The site on this target, a Gcp-like domain-containing protein from the Patescibacteria group, posed a problem of mixed chemistry. Its largely helical surface placed nonpolar residues and an exposed glycine among acidic and basic side chains, so a binder had to cover the former while accommodating the latter.

Target sequence: MRLAICAQDINSITFRVVTDAGEEHETTVEVQPEGYLQALDQTLKEWKIIPKDLSEVLVVTGPGSFTASRVSTTIGNGLAFAQGIPIRGIENRENLSLGDLLSRSPFEQQTYVLPSYDRPPDITKQKKRNGDKEPD

Starting design, a 67-residue minibinder: QFFSEDFKKIILTVLAFFYISFNPGEGGEEEKEDFAKFFKAQKERASDFSEEEIKEIAKKFLEKIKQ

Computed backbone of the complex, before any changes:
Amino acid sequence: MRLAICAQDINSITFRVVTDAGEEHETTVEVQPEGYLQALDQTLKEWKIIPKDLSEVLVVTGPGSFTASRVSTTIGNGLAFAQGIPIRGIENRENLSLGDLLSRSPFEQQTYVLPSYDRPPDITKQKKRNGDKEPD
Amino acid sequence: QFFSEDFKKIILTVLAFFYISFNPGEGGEEEKEDFAKFFKAQKERASDFSEEEIKEIAKKFLEKIKQ
């Protein structure tokens, strides 16, 4: 099954699954970012799906609030890594539905996905750069 | 309100990824508060994991991506 995760609204998170037979389930949970992971667990239970049944994760990386984008993307990464399955990230600037995003051509699969913000994240480096903290 | 047993490994891995995302850099105070709030919420729902377990998973991930 393919799972999509979208938290472009700070007050809710949406999960959608597409089975190999093409059946679709979608649930939106009103919850703050600290509750996203429990919302995922509860949603999979309601669908009678265990994490082992998943074959792929799609995460909407943004745009959205800084916290919502980071938490939802981190959950996608953690789920994919724990299950040993591929992950894909997509920015949804057009505000398409998860059904439309999942129906598009496959994007390049990734080992790890980064969240998308209104501004570039301050990337920690193994190298030298200090002072990248510009006000603009 | 405990997580399902099938979810325990996922919780630990997500927390490890949060740890990596916030600890290697000088993230802003908001980011540190977000991690603390998220961690506390998960600990209240799954009281049997430890910070040592999280750090160990984080080390394994960092070793993996060095390839």

The binder's first helix lay along target Leu37, Val71, Gly78 and Leu79, its second faced target Glu34 and Thr67, and its third reached target Phe81. All structures and binding effects described here were computed, and however plausible, they remain unmeasured predictions. Every mutation was made in the binder, and each variant was compared with the baseline, the best design up to that point.

## Variant 1: position 17

One change was made in the first helix, Phe17→Ile, and the predicted outcome was an improvement. Phenylalanine had touched target Asn77, Gly78, Phe81 and Tyr112, whereas isoleucine lay against Thr74 and Asn77. The binder's third helix gained contacts, Lys64 with target Phe81 and Ile65 with target Thr111 and Tyr112. Removing the ring may have let that helix settle closer. This variant became the baseline.

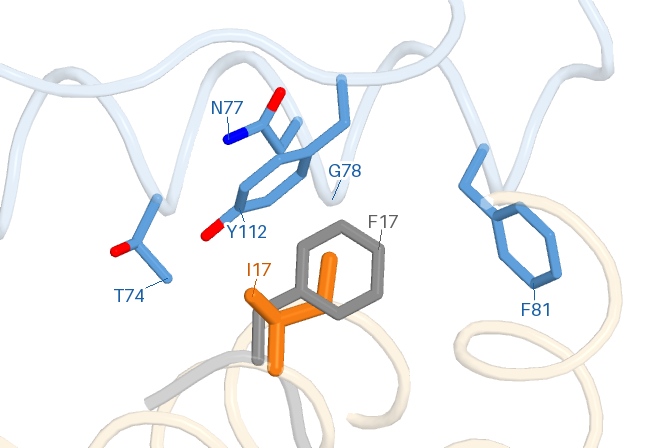
Phe17→Ile beside target Thr74, Asn77, Gly78, Phe81 and Tyr112, with the old side chain gray, the new one orange and target residues blue. Throughout, dashed lines are the polar contacts of just the one model drawn; the text counts only contacts that most of the models share.

## Variant 2: positions 14, 45 and 64

With Val14→Met, Arg45→Lys and Lys64→Arg, binding was predicted to be far poorer. No reliable binding arrangement emerged. Val14 had sat against target Leu37, Ile75 and Gly78, where methionine may have been too long. However, binder Arg45 and Lys64 had also touched the target, at Gln38 and Phe81 respectively, so the cause was not isolated.

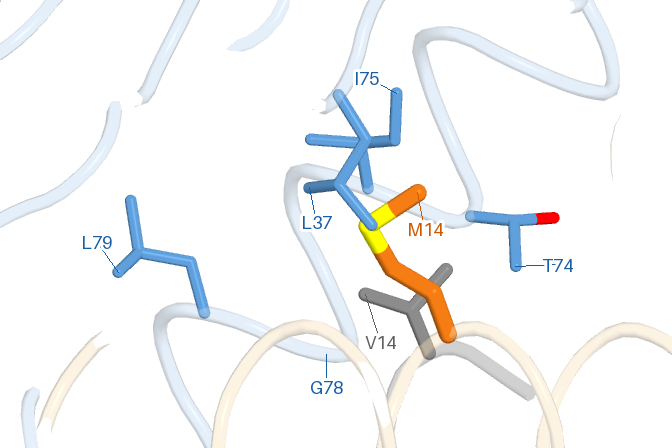
Val14→Met, overlaid on the earlier pose, near target Leu37, Ile75 and Gly78.

## Variant 3: positions 14 and 37

In the model, Val14→Ile with Lys37→Arg made the binder inferior to the baseline. Isoleucine kept valine's partners and Arg37 formed a salt bridge with target Glu34, but binder Lys9 lost its contact and backbone hydrogen bond with target Ala82. The extra carbon at position 14 may have nudged the helix outward.

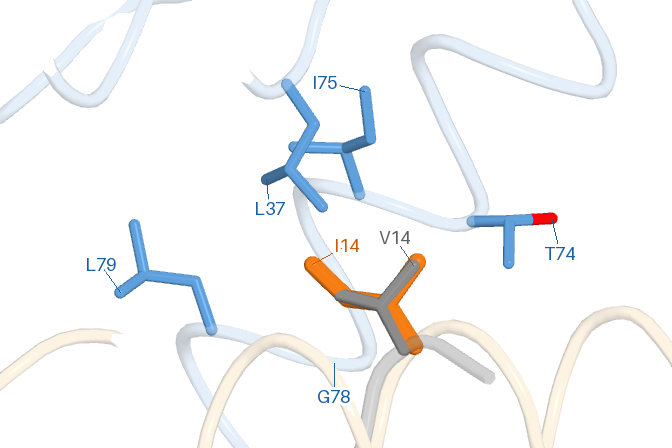
Val14→Ile among target Leu37, Thr74, Ile75, Gly78 and Leu79.

## Variant 4: position 14

Val14→Trp made for a much worse predicted binder. The complex could no longer be modelled with confidence, and this time a single mutation was responsible. The space beside target Ile75 and Gly78 appeared to suit compact valine far better than a bulky indole.

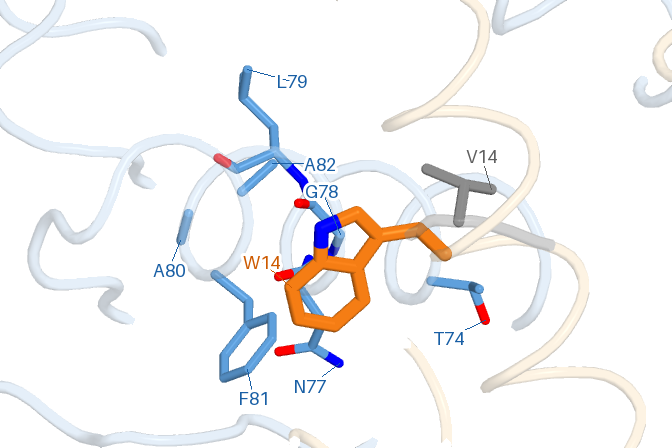
Val14→Trp, overlaid on the earlier pose, near target Thr74, Gly78 and Leu79.

## Variant 5: positions 2, 31 and 42

In the variant with Phe2→Asn, Glu31→Asp and Gln42→Ser, the computed hold on the target was weaker. Position 2 remained peripheral, and Asp31 still met target Phe66. Serine, probably too short, lost glutamine's hydrogen bond to the backbone of target Glu34 and only grazed target Leu37. Binder Lys9 also lost its hydrogen bond, and either loss could have contributed.

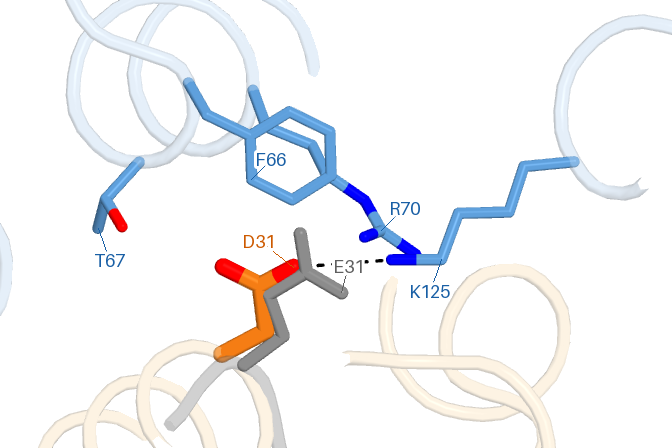
Glu31→Asp near target Phe66, Thr67 and Arg70.

## Variant 6: positions 38 and 64

The Phe38→Tyr, Lys64→Pro variant was predicted to perform worse than the baseline. Tyrosine kept phenylalanine's contacts with target Glu34 and Val71 and added Pro33, but binder Arg45 let go of target Gln38. Proline gave up target Phe81, and neighbouring binder Ile65 lost target Thr111. Since proline disrupts helices, the hydroxyl at position 38 was not necessarily at fault.

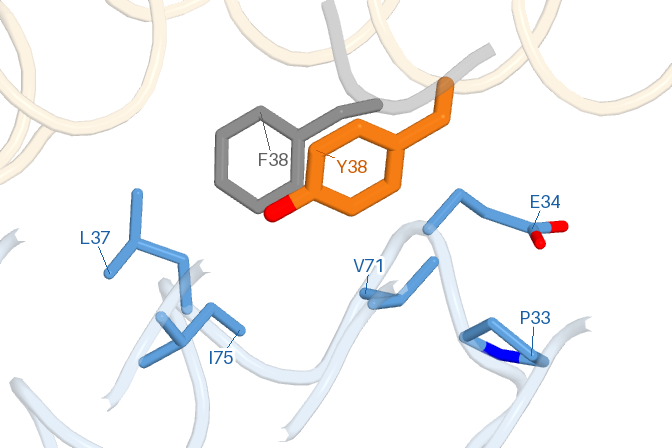
Phe38→Tyr near target Pro33, Glu34, Leu37 and Val71.

## Variant 7: positions 9, 13 and 14

Three changes were made, Lys9→Leu, Thr13→Leu and Val14→Leu, and predicted binding declined steeply. No dependable pose was found. Leucine could not supply Lys9's side-chain hydrogen bond to target Ala82, and both Thr13 and Val14 had rested on target Gly78. Glycine lets helices approach closely, so two larger residues there may have held them apart.

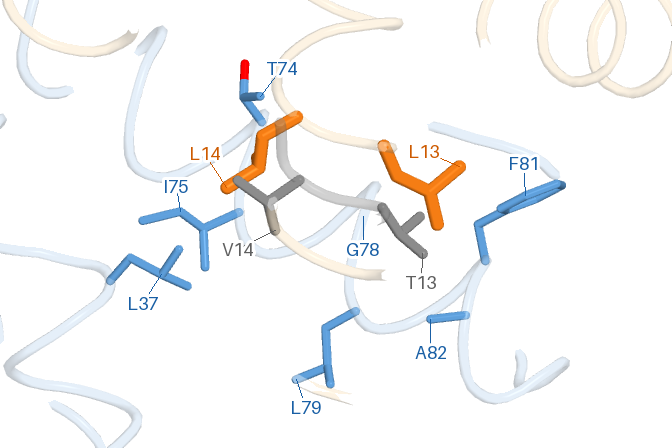
Val14→Leu and Thr13→Leu near target Leu37, Ile75, Gly78, Phe81 and Ala82.

## Variant 8: positions 14, 23 and 35

With Val14→Trp, Asn23→Asp and Phe35→Asp, binding was expected to be poorer. Tryptophan did find a place this time, against target Leu37, Thr74 and Ile75, though without valine's contact with Gly78. Asp35 formed a salt bridge to target Arg70, which Asp23 brushed, while binder Asp34 lost target Thr67. The added charges may have partly offset the bulk at position 14.

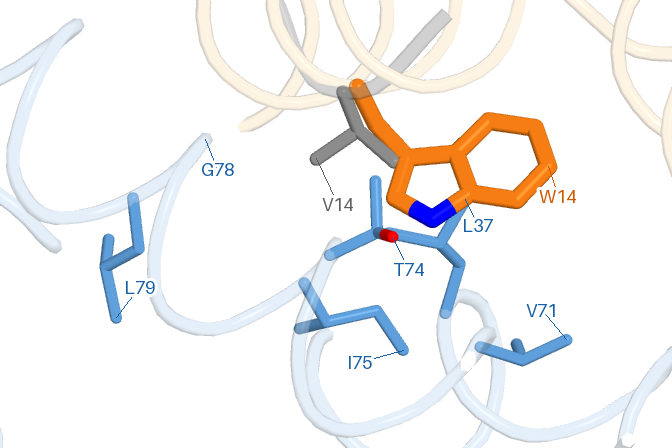
Val14→Trp near target Leu37, Thr74, Ile75 and Gly78.

## Variant 9: position 38

Phe38→Asn left the binder inferior to the baseline in predicted binding. Asparagine still reached target Glu34 and Val71, added Pro33 and hydrogen-bonded to the Glu34 backbone. Binder Arg45 switched from target Gln38 to that backbone, and binder Phe7 lost target Pro51. The new polar bonds apparently did not repay the loss of the ring's nonpolar surface.

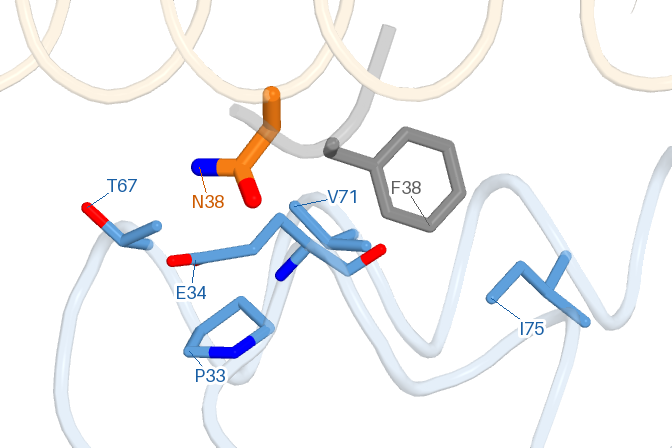
Phe38→Asn near target Pro33, Glu34 and Val71.

## Variant 10: positions 7, 61 and 65

Together, Phe7→Trp, Phe61→Leu and Ile65→Gln made for a worse binder in the prediction. Tryptophan added a contact with target Leu44 and a hydrogen bond to target Asp41, but binder Ser4 lost its own bonds to Asp41. Leu61 kept target Phe81 without Tyr112, and Gln65 lost target Thr111 and Tyr112. Losses at both ends of the binder probably outweighed the gains.

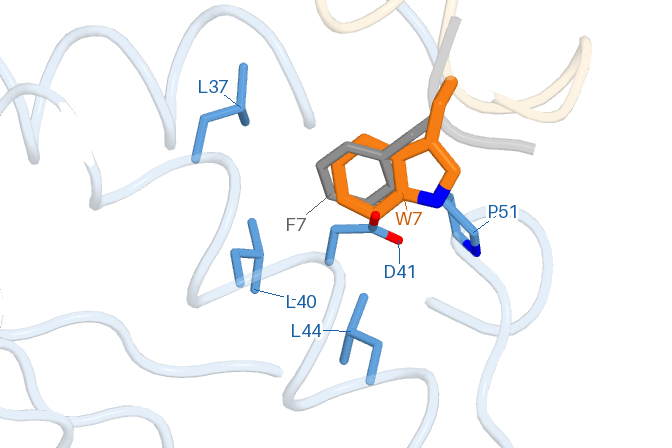
Phe7→Trp among target Leu37, Leu40, Asp41, Leu44 and Pro51.

## Variant 11: positions 1, 34 and 38

In the variant with Gln1→Ala, Asp34→Arg and Phe38→Arg, the modelled hold was weaker. The binder shifted, losing the hydrogen bonds from position 1 to target Gln38, Asp34 to target Thr67, and Ser4 to target Asp41. Arg38 touched target Glu34 and Thr67 but left Val71. Two added positive charges may have been unwelcome near target Arg70.

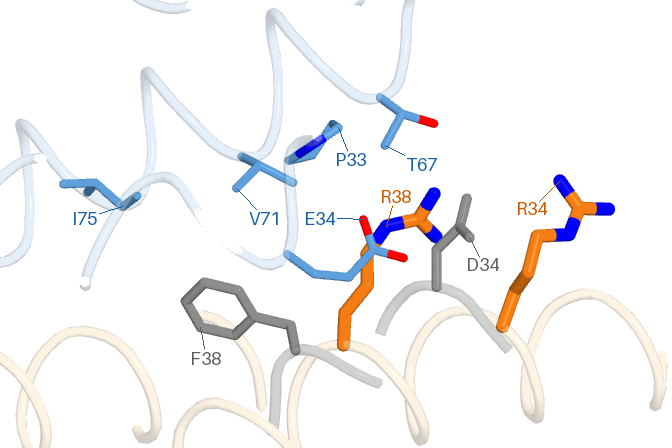
Phe38→Arg and Asp34→Arg near target Glu34, Thr67 and Val71.

## Variant 12: positions 9 and 37

The Lys9→Arg, Lys37→Arg variant was predicted to perform on par with the baseline, which was retained. The arginines only skimmed target Ala82 and Glu34 respectively, and the hydrogen bond to Ala82 disappeared. That bond thus seemed dispensable. The tolerance of Arg37 also pointed to Ile14 as the likelier liability in variant 3.

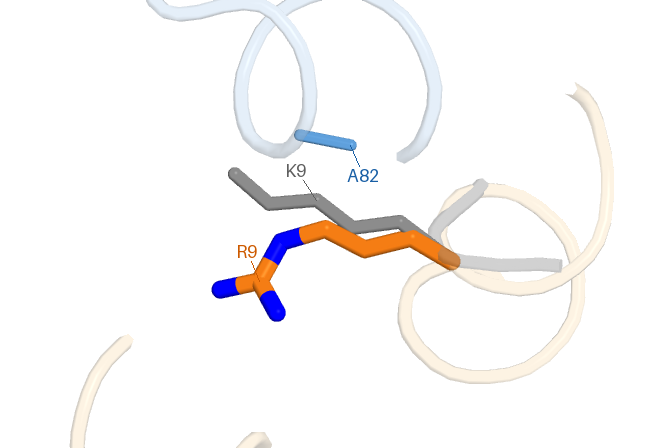
Lys9→Arg beside target Ala82.

## Variant 13: positions 22 and 38

Two changes were made, Phe22→Asp and Phe38→Trp, and the computed outcome was a large decline. Position 22 lost its faint contact with target Arg70. Tryptophan kept target Val71 and hydrogen-bonded to the Pro33 backbone but left Glu34. Binder Phe7, Val14 and Asp34 lost interactions with target Pro51, Gly78 and Thr67 respectively, suggesting a widespread loosening.

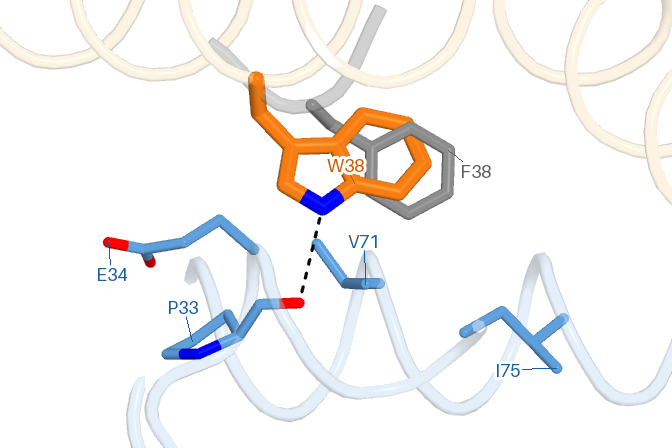
Phe38→Trp near target Pro33, Glu34 and Val71.

## Variant 14: positions 11 and 61

With Ile11→Val and Phe61→Tyr, binding was predicted to be better. Valine sat against target Leu37, which isoleucine had only grazed, perhaps because the smaller residue allowed closer seating. Tyr61 kept target Phe81 but lost Tyr112, and binder Phe7 lost target Pro51. These contacts did not clearly explain the gain. Both mutations were carried into the new baseline.

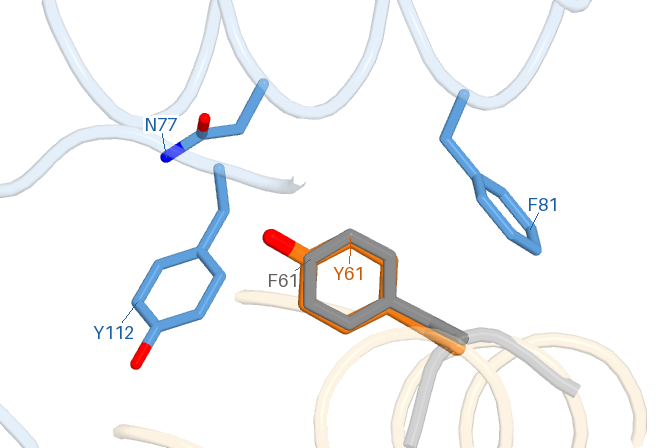
Phe61→Tyr near target Asn77, Phe81 and Tyr112.

## Variant 15: positions 6 and 38

Asp6→Tyr with Phe38→Asp made the binder inferior to the baseline in the model. Tyrosine lay more fully against target Ile50 and Pro51. Asp38 abandoned target Glu34, Leu37 and Val71 for a salt bridge with Arg70. The pose moved, and binder Asp34 also left target Thr67 for Arg70. Charge pairing seemed a poor substitute for the ring's packing.

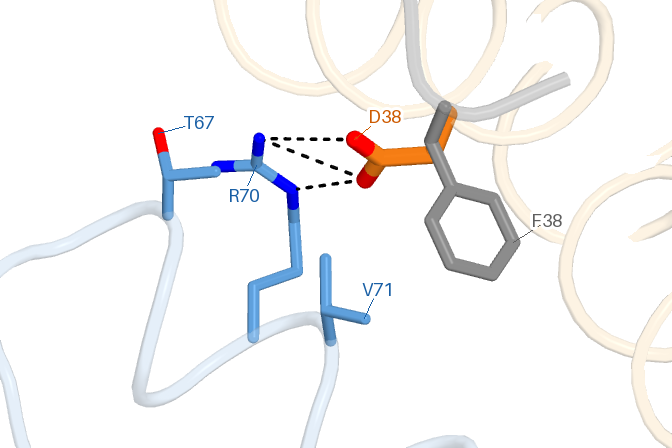
Phe38→Asp, with the old binder overlaid on the new pose, near target Thr67, Arg70 and Val71.

## Variant 16: positions 18 and 38

Phe18→His with Phe38→Trp made for a worse predicted binder. Phe18 had covered target Val71 and Thr74, whereas the more polar histidine scarcely reached Thr74. Tryptophan kept all of Phe38's partners and added target Pro33, but binder Asp34 lost its packing against target Thr67, and binder Asp6 approached like-charged target Asp41. The larger ring brought no net rescue.

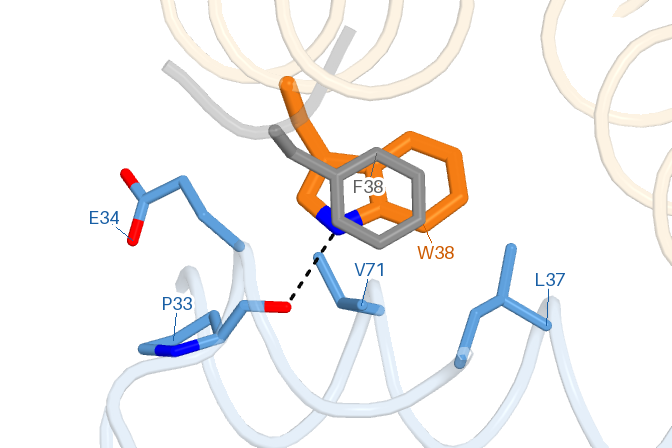
Phe38→Trp near target Pro33, Glu34, Leu37 and Val71.

## Variant 17: positions 41 and 45

In the Ala41→Leu, Arg45→Tyr variant, the predicted hold on the target was weaker. Leucine touched only target Glu34, as alanine had. Tyrosine made no lasting contact, forfeiting arginine's packing and hydrogen bond with target Gln38. That loss was a plausible cause, although crowding by leucine could not be excluded.

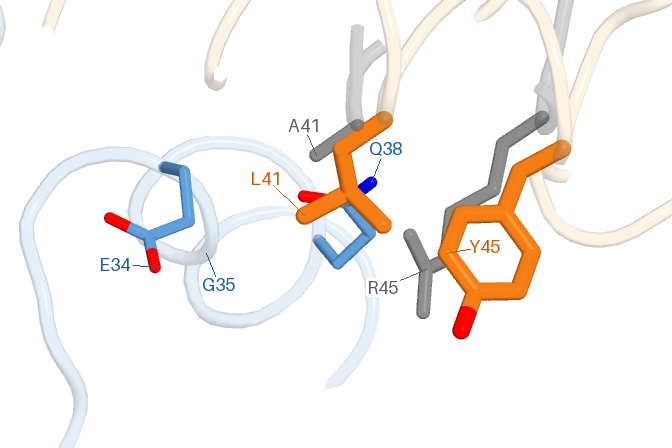
Ala41→Leu and Arg45→Tyr near target Glu34, Gly35 and Gln38.

## Variant 18: positions 26, 41 and 61

The variant with Glu26→Gln, Ala41→Val and Tyr61→Trp was expected to perform about as well as the baseline. Gln26 hydrogen-bonded to target Arg70, Val41 stayed against target Glu34, and Trp61 added target Asn77 and Tyr112 to Phe81. Binder Lys37 also formed a salt bridge with target Glu34. The added contacts brought no evident benefit, and the mutations were not kept.

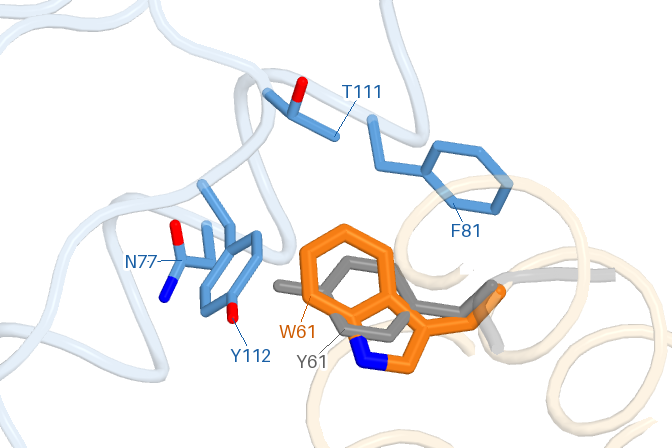
Tyr61→Trp near target Asn77, Phe81, Thr111 and Tyr112.

## Variant 19: positions 24, 26 and 27

Three changes were made where the first helix gave way to a loop, Pro24→Glu, Glu26→Leu and Gly27→Leu, and predicted binding improved. Glu24 and Leu26 made no stable target contact, and Leu27 only brushed target Arg70. Binder Phe18 gained Arg70, although binder Thr13 lost target Ala82 and binder Asp6 neared target Asp41. Replacing proline and glycine may have altered the backbone favorably, but the contacts left the gain largely unexplained. All three mutations were kept.

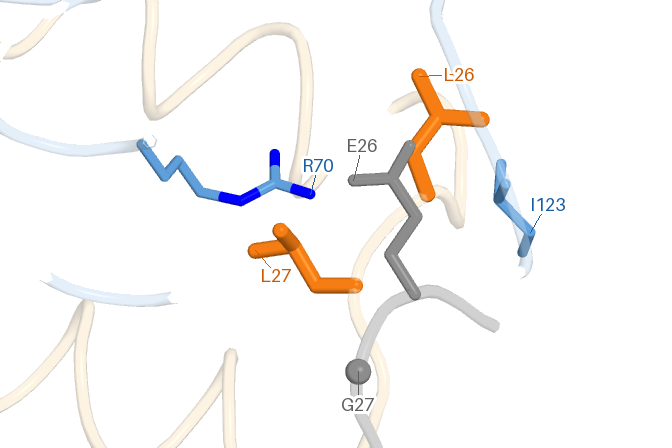
Glu26→Leu and Gly27→Leu, with the old binder overlaid on the new pose, near target Arg70 and Ile123.

## The final design

Variant 19 was the best overall, with a confidently modelled interface and predicted binding far better than that of the starting design. It carried Ile11→Val, Phe17→Ile, Pro24→Glu, Glu26→Leu, Gly27→Leu and Phe61→Tyr.

Final sequence: QFFSEDFKKIVLTVLAIFYISFNEGLLGEEEKEDFAKFFKAQKERASDFSEEEIKEIAKKYLEKIKQ

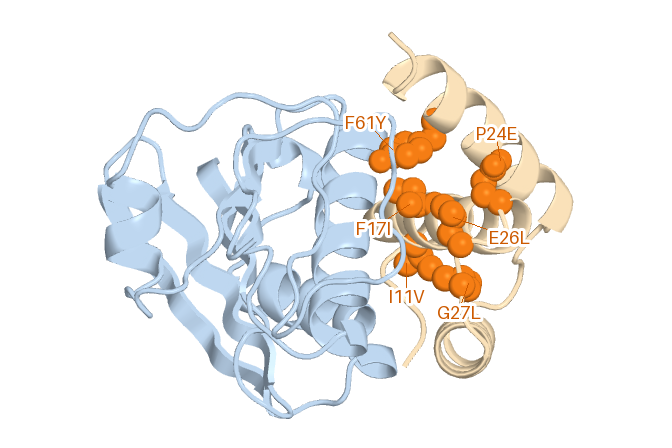
The final complex, with the target pale blue, the binder pale orange and side chains that differ from the start as orange spheres.

## What the predictions favored

The predictions favored a closely fitted, mostly nonpolar first helix. This meant compact valine at binder position 14 against target Leu37, Thr74 and Ile75, and isoleucine rather than phenylalanine at 17. The best design also had Val11 against target Leu37 and Thr13 over target Gly78. Larger nonpolar residues flanked these: binder Phe7 near target Leu37 and Leu40, binder Ile10 on target Leu79, and binder Phe18 on target Val71.

In the second helix, the predictions favored phenylalanine at 38, covering target Glu34, Leu37 and Val71. In the third, they favored an aromatic residue at 61 on target Phe81 and nonpolar Ile65 against target Thr111 and Tyr112. Polar support came from binder Ser4 with target Asp41, binder Asp34 with target Thr67, and binder Gln42 and Arg45 with target Glu34 and Gln38 respectively. Most of these assignments rested on combined mutations and were therefore tentative.

The clearest things to avoid were added bulk at position 14 and replacement of Phe38, since every variant with either change was predicted to bind worse. Extra hydrogen bonds or salt bridges did not reliably compensate for disturbing this nonpolar fit.